The target, a DUF669 domain-containing protein: MTEFNFKVSKNAKNKSFGFTPLDEGTYECLIDSPSEEATKGGTEYFQIPLTVRNDLDGVEALKETNAKFHNRKTFDFKIWKRKGTGKYDSQNFSDVLTAVGVPEGTEINSQEQLINFLTGKPVKVFIKKTTDTYKGEEREVNQIAPWNLERTNYPDVQHVSKNKKEKSVDPYAGNKEIEIDNDELPF

The starting minibinder, 65 residues long: NEYERRYYRHKLRILLEFYEYFLEELEELLENGEYDKAIINFLSFVIFVIYLFTYDDDYAYEKRQ

The predicted pose of the binder on its target:
């Protein structure tokens, strides 16, 4: 009887701490549930979380990205309101919608509609790694912009979520109550 | 105020998601006997948490111009 034994490389696991920046490169990701958030100072933005897919580890072109960093989640992709108008540039959302395959000419009439179009969708993402200097300290960070997103090369998603609770739909996601923060503040 | 409460609620949600990843990575490292990496993983998580709550997000907004 022939026994077939493989050792998993520990070096791949050594690069997969969930709190450090991702290496710069092109990733295949899933969009987690987007949401509108605010800074402490009241500046609003749309948070679009991304998860690196775990179903593409065997793809040679992705050996330095998806294979190394599968299941990593990033909150570095934000779409900010414009400083001068206090409103979003709709082209930023159009770029993301196009990247997930929403047809040109589709009307978006609410945040709920936007979130529904994006949630769970596969997308190809170029994630940049750069240096941020904050209060005299340099730190590597990831940068993601709407034009860094493109149509996925791998539309057949076989990704297995580690925490299926992240995919549960908030029963109030389509309700104006969710958009009225005053009644839902936790404190 | 209202924006401050939304901000902390969101930051706590991020913390909880990364805490779950931290525990899973730590458990795997301990099961594999990689104790030196487990200590580094823990210290890295502590630094991440400090950064998560001390970094000024309005600085990031201002920087994008």
């Amino acid at each position: 009887m022939t026994e077939f034994n493989f050792k998993v490389s520990k070096n791949a696991k050594n690069k997969s701490f969930g709190f450090t920046p991702l290496d710069e490169g092109t990733y295949e990701c899933l969009i987690d549930s987007p949401s509108e958030e605010a800074t402490k100072g009241g500046t609003e933005y749309f948070q679009i979380p991304l998860t690196v897919r775990n179903d593409l580890d065997g793809v040679e072109a992705l050996k330095e990205t998806n294979a190394k960093f599968h299941n990593r989640k990033t909150f570095d992709f934000k779409i900010w309101k414009r400083k001068g108008t206090g409103k979003y540039d709709s082209q930023n959302f159009s770029d993301v919608l196009t990247a997930v395959g929403v047809p040109e000419g589709t009307e978006i009439n609410s945040q709920e509609q936007l979130i529904n179009f994006l949630t769970g969708k596969p997308v190809k993402v170029f994630i940049k790694k750069t240096t941020d200097t904050y209060k005299g300290e340099e730190r590597e960070v990831n940068q993601i912009a709407p034009w860094n997103l493109e149509r996925t090369n791998y539309p057949d998603v076989q990704h297995v979520s580690k925490n299926k609770k992240e995919k549960s739909v908030d029963p109030y996601a389509g309700n104006k109550e969710i958009e009225i923060d005053n009644d839902e503040l936790p404190f | 105020n209202e924006y401050e409460r939304r901000y902390y609620r969101h930051k706590l949600r991020i913390l909880l998601e990364f805490y779950e990843y931290f525990l899973e990575e730590l458990e795997e490292l301990l099961e594999n006997g990689e104790y030196d990496k487990a200590i580094i993983n823990f210290l890295s998580f502590v630094i991440f948490v400090i950064y998560l709550f001390t970094y000024d997000d309005d600085y990031a907004y201002e920087k994008r111009q």

The site offers the binder's three helices an aromatic patch (target Phe17, Phe19 and Phe75), a largely polar stretch from Glu37 to Gln47, and further footholds around Trp80 and Tyr134. All structures and binding outcomes here are computed rather than measured.

## Round 1

Q: Would you keep or drop a variant with p.Arg9Lys, p.Lys37Glu and p.Arg64Tyr?

A: Either way; predicted binding doesn't shift, so the starting design stays. Binder position 9 has no steady contact with either side chain, and Glu37 reaches target Ala12. Tyr64 trades target Trp80 for a hydrogen bond to Asp132.

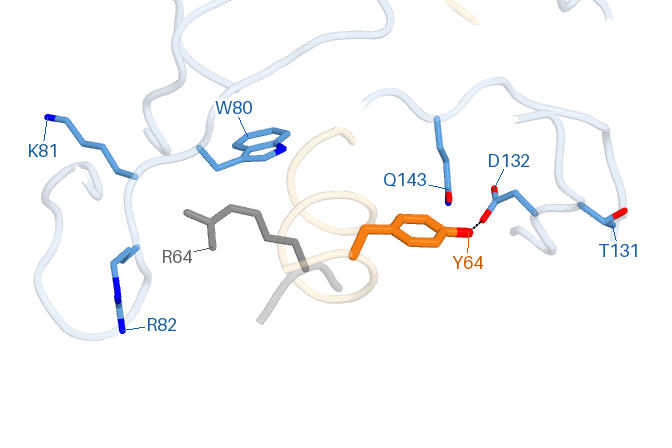
p.Arg64Tyr, old side chain gray and new orange, with target residues including Trp80 and Asp132 in blue. These views use one predicted model apiece and draw its polar contacts as dashes; the discussion ignores those that don't recur across predictions.

## Round 2

Q: Does the p.Tyr8Leu variant bind more tightly than the best design so far?

A: No, predicted binding is essentially unchanged. Leucine loses tyrosine's hydrogen bond and packing with target Lys40, suggesting that these contribute little.

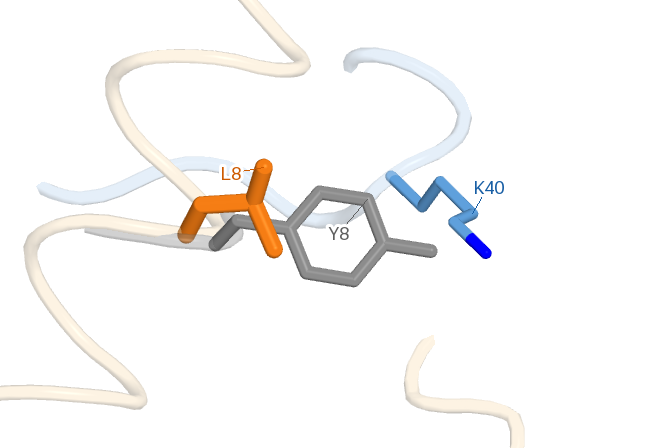
p.Tyr8Leu beside target Lys40.

## Round 3

Q: Is p.Ser44Met better, worse or the same for binding?

A: The same, by prediction. The longer, nonpolar methionine touches target Phe17 as well as Phe19, but the extra contact brings no evident benefit.

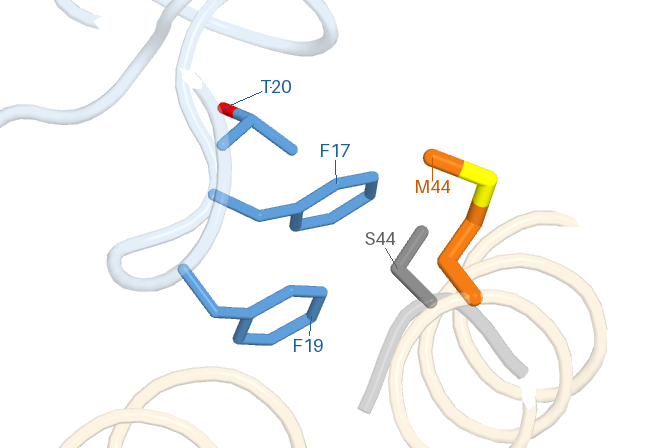
p.Ser44Met with target Phe17, Phe19 and Thr20.

## Round 4

Q: In which direction does p.Phe48Tyr push binding?

A: Upward in the model, and the mutation is carried forward. Both rings rest against target Phe19, and the added hydroxyl shows no bond to the target. Elsewhere, binder Tyr21 gains a hydrogen bond to target Arg72, and binder Asn41 one to the target's Gly18 backbone, so the benefit may be indirect.

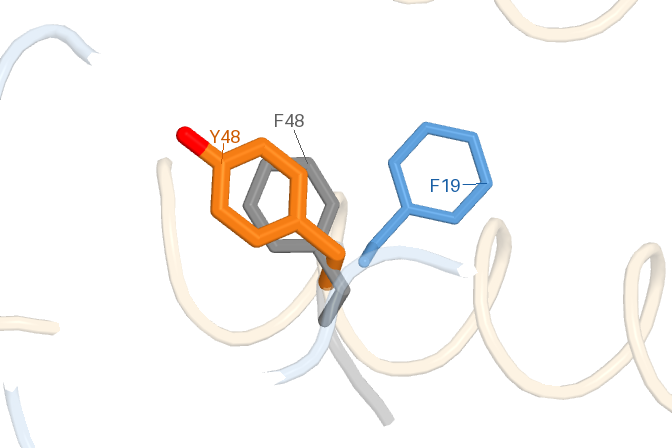
p.Phe48Tyr beside target Phe19.

## Round 5

Q: Would you keep or drop the combination of p.His10Asn, p.Phe18Asn and p.Ala60Glu?

A: Keep it; predicted binding improves, and all three mutations join the best design so far. Histidine at binder position 10 hydrogen-bonds to target Glu37 and Gln47, whereas asparagine's compact amide bonds to Tyr45 and Gln47. Binder Asn18 keeps target Phe19 but releases Lys73 and Phe75. Where alanine has no steady partner, Glu60 forms a salt bridge with target Lys78 and lies against Trp80.

Elsewhere, binder Arg13 gains hydrogen bonds to target Ser33 and Ser35, while binder Glu17 loses its salt bridge to target Lys73. No single mutation can be given the credit.

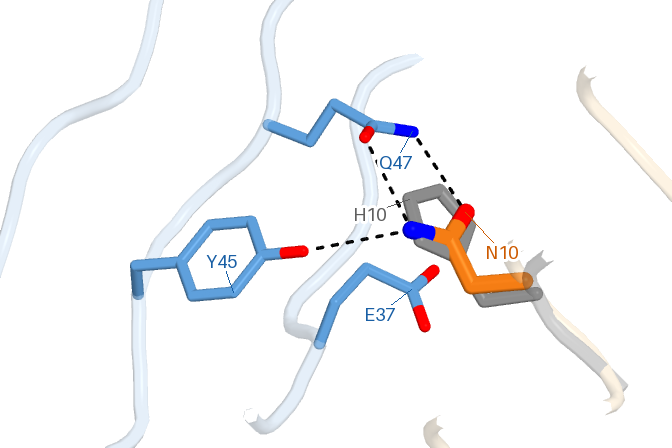
p.His10Asn with target Glu37, Tyr45 and Gln47.

## Round 6

Q: Does p.Tyr7Ser tighten binding relative to the best design so far?

A: No, modelled binding is about the same. Little serine still touches target Thr39 and Lys40, so the ring appears dispensable, even though binder Tyr8 lets go of target Lys40.

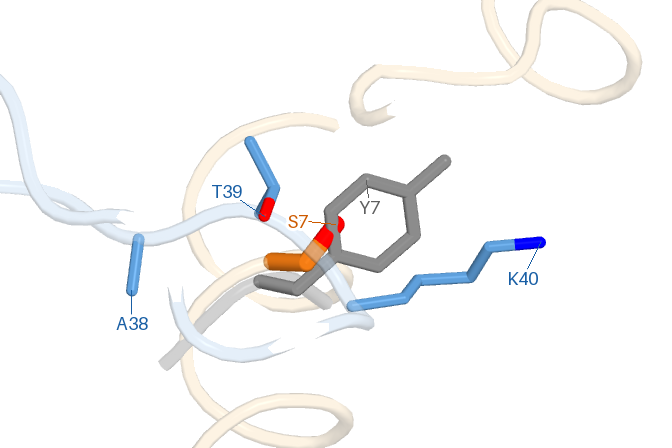
p.Tyr7Ser with target Ala38, Thr39 and Lys40.

## Round 7

Q: Is a variant with p.Glu17Ala, p.Glu24Asp and p.Arg64Tyr better, worse or the same?

A: The same, as computed. Binder Ala17 removes a negative charge near target Asp32 while keeping contact with Phe75. The shorter Asp24 only grazes target Lys162, and Tyr64 hydrogen-bonds to target Gln143. Gains and losses may cancel, or each may be small.

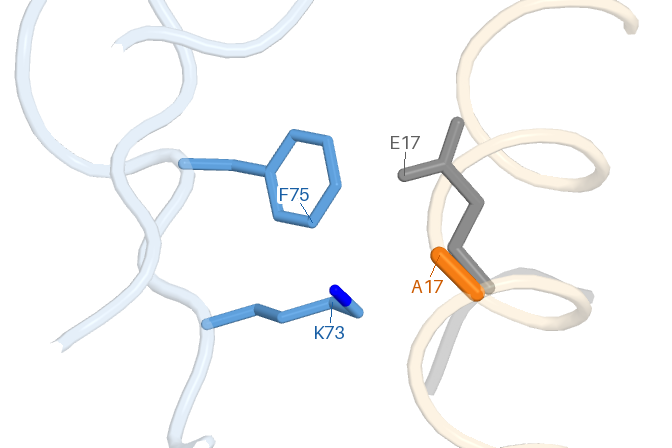
p.Glu17Ala with target Lys73 and Phe75.

## Round 8

Q: Which way does p.Tyr51Asn move binding?

A: Nowhere; the prediction stays put. Asparagine loses the ring's contact with target Arg139, but binder Tyr55 takes up that partner, perhaps compensating.

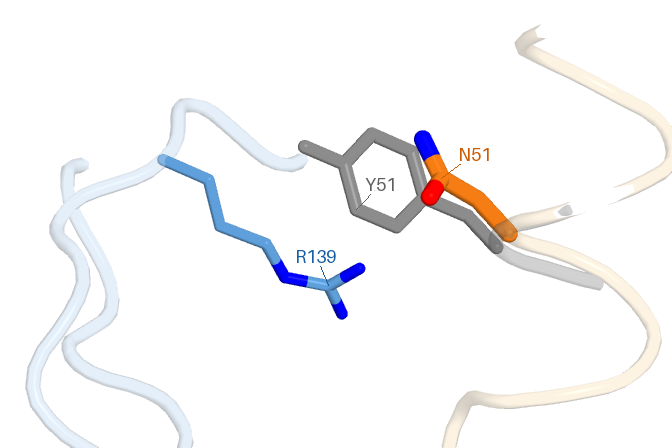
p.Tyr51Asn beside target Arg139.

## Round 9

Q: Would you keep p.Asn10Tyr or drop it?

A: Drop it; predicted binding suffers. Tyrosine lies against target Glu37 and Gln47 but lacks asparagine's hydrogen bonds to Tyr45 and Gln47. This polar spot seems to value well-placed bonding groups over bulk.

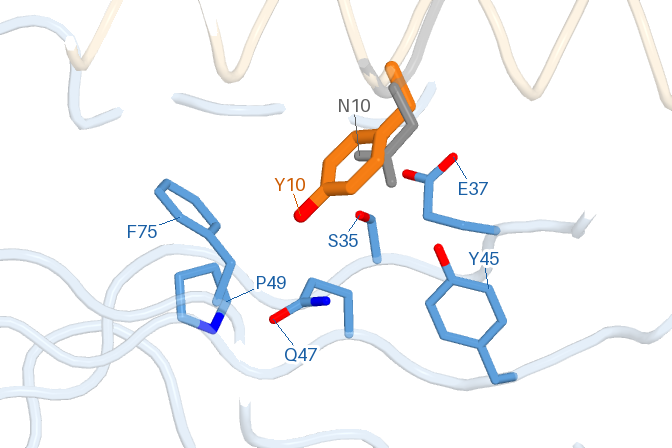
p.Asn10Tyr with target residues including Glu37, Tyr45 and Gln47.

## Round 10

Q: Do p.Tyr21Gln, p.Glu25Gln and p.Tyr51Glu together give tighter binding?

A: No, computed binding is essentially unchanged. Binder positions 21 and 25 both give up polar links to target Lys15, though Gln25 bonds to the target's Gly18 backbone. Binder Glu51 replaces ring contact with a salt bridge to target Arg139, possibly helping to even the exchange.

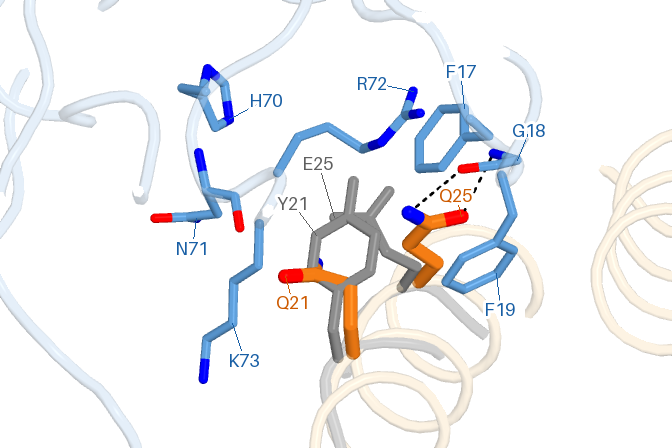
p.Tyr21Gln and p.Glu25Gln with target residues including Phe17, Gly18, Phe19 and Asn71.

## Round 11

Q: Is p.Glu24Asp alone better, worse or the same as the best design so far?

A: The same, in the model. Aspartate keeps the charge but, one carbon shorter, scarcely reaches target Lys162, so glutamate's contact there looks minor.

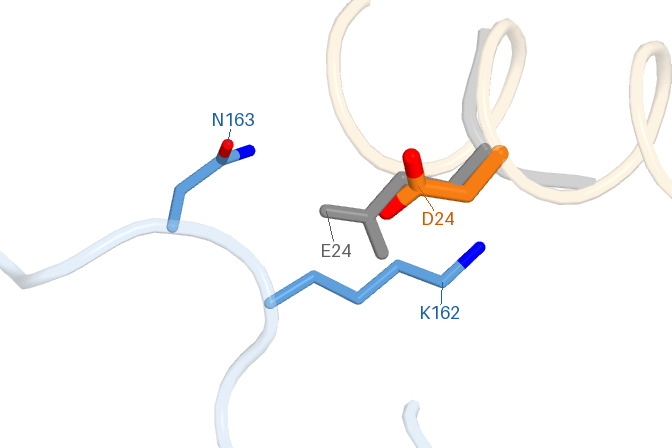
p.Glu24Asp with target Lys162 and Asn163.

## Round 12

Q: In which direction do p.Asn10Ile, p.Leu29Val and p.Asp58Glu push binding?

A: Downward, by prediction. The nonpolar side chain of binder Ile10 cannot hydrogen-bond to target Tyr45 and Gln47. Val29 still meets target Phe17, while Glu58 keeps a bond to target Thr39 and swaps the Gly41 backbone for Thr43. Round 9 makes position 10 a likely cause, though it is not isolated here.

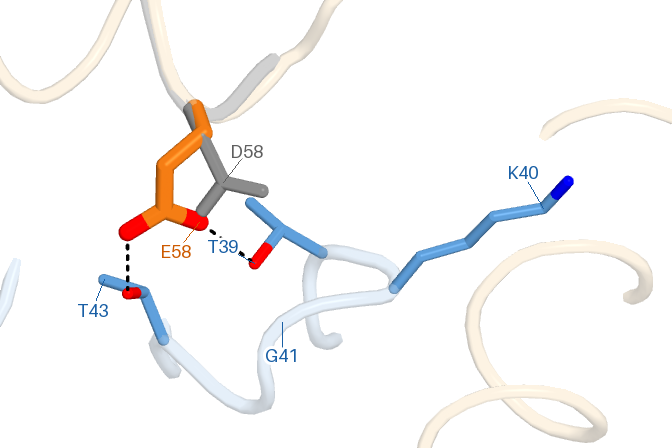
p.Asp58Glu with target Thr39, Lys40, Gly41 and Thr43.

## Round 13

Q: Would you keep or drop p.Asn41Met?

A: Either way; predicted binding holds level, and asparagine stays. Methionine exchanges a hydrogen bond to the target's Gly18 backbone for packing along Phe17 to Phe19. Binder Glu25 and Glu28 meanwhile lose target Phe17, which may offset any gain.

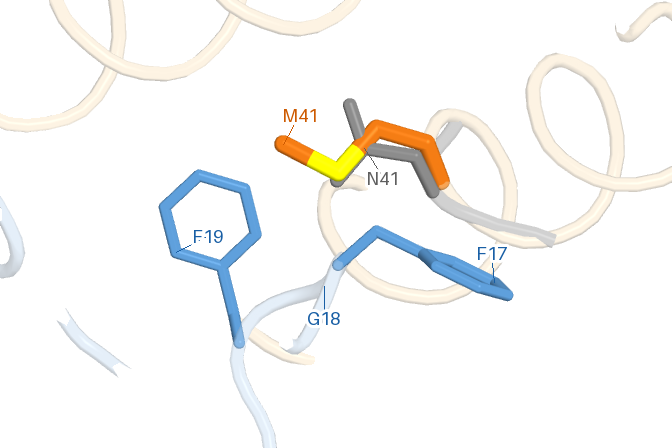
p.Asn41Met with target Phe17, Gly18 and Phe19.

## Round 14

Q: Does a variant with p.Tyr3Trp, p.Glu4Met and p.Phe22Lys bind more tightly?

A: No; modelled binding is weaker. Binder Trp3 keeps target Gly42 but loses Ala38 and Glu44, while Met4 settles against target Lys40. Binder Lys22 bonds to the target's Gly18 backbone but replaces a ring with a charged side chain beside Phe19. Either aromatic replacement could be responsible.

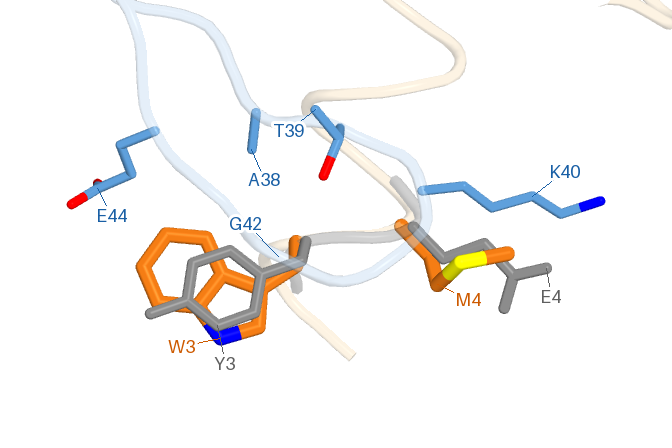
p.Tyr3Trp and p.Glu4Met with target residues including Ala38, Lys40, Gly42 and Glu44.

## Round 15

Q: Is the combination of p.Tyr7Phe, p.Glu20Arg and p.Phe45Leu better, worse or the same?

A: Worse, as computed, though the mutated residues' contacts don't explain why. Binder Phe7 still meets target Thr39 and Lys40, position 20 still only brushes target Asn163, and Leu45 stays against target Phe19. Elsewhere, binder Tyr21 loses target Lys15 and Phe19, which may signal a poorer fit.

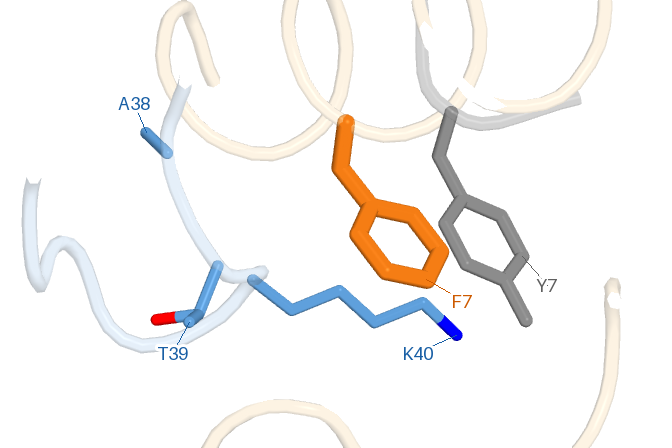
p.Tyr7Phe with target Ala38, Thr39 and Lys40.

## Round 16

Q: Which way does p.Arg64Tyr alone push binding?

A: Nowhere; predicted binding stays put. Tyrosine rests on target Gln143, which arginine only skims, but this contact near the binder's end appears to add little.

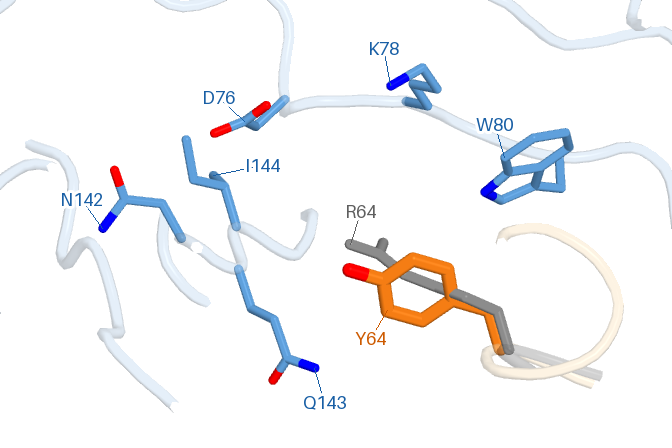
p.Arg64Tyr with target residues including Asp76, Trp80 and Gln143.

## Round 17

Q: Would you keep p.Lys63Tyr or drop it?

A: Either way; expected binding doesn't shift, and lysine stays. Tyrosine forfeits the salt bridge to target Asp132, but binder Arg64 forms one instead, plausibly covering the loss.

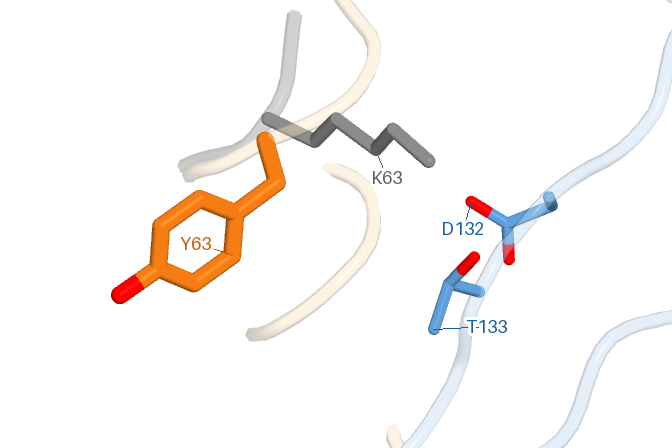
p.Lys63Tyr with target Asp132 and Thr133.

## Round 18

Q: Do p.Arg6Lys, p.Ser44Gly and p.Tyr48Trp together tighten binding?

A: No, predicted binding is essentially unchanged. Binder Lys6 preserves the salt bridges to target Glu36 and Glu44, though it nears the target's positive Lys176. Gly44 loses serine's hydrogen bond to the target's Phe19 backbone, while Trp48 keeps a ring against that residue.

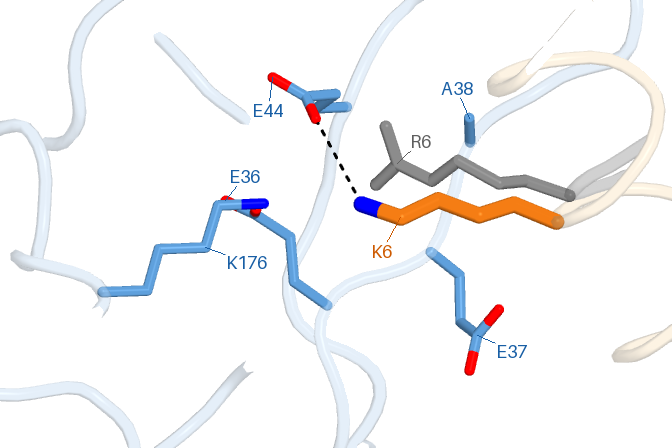
p.Arg6Lys with target residues including Glu36, Glu44 and Lys176.

## What this target wants

The best design overall comes from round 5 and carries p.His10Asn, p.Phe18Asn, p.Phe48Tyr and p.Ala60Glu. It is predicted to bind far better than the start, with a confidently modelled interface.

Its sequence: NEYERRYYRNKLRILLENYEYFLEELEELLENGEYDKAIINFLSFVIYVIYLFTYDDDYEYEKRQ

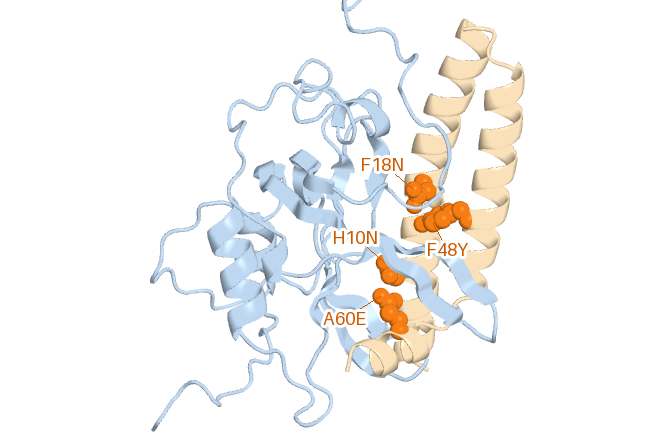
The final complex, target pale blue and binder pale orange, with side chains that differ from the start as orange spheres.

The predictions favor a compact hydrogen-bonding side chain at binder position 10, facing target Tyr45 and Gln47; variants with tyrosine or isoleucine there both fare worse. Around target Phe19 they favor the binder's aromatic cluster, with tyrosine preferred over phenylalanine at position 48. Binder Phe22 and Phe45, like Tyr3 farther off, seem best left alone, although their replacements appear only alongside other mutations.

The favored design also matches charges: binder Arg6 with target Glu36 and Glu44, binder Glu60 with target Lys78, and a positive residue near target Asp132. Binder positions 7, 8, 24, 41, 44, 51, 63 and 64 each tolerate a single substitution without predicted gain. Above all, the predictions argue against trading the hydrogen bonds at position 10 for nonpolar bulk.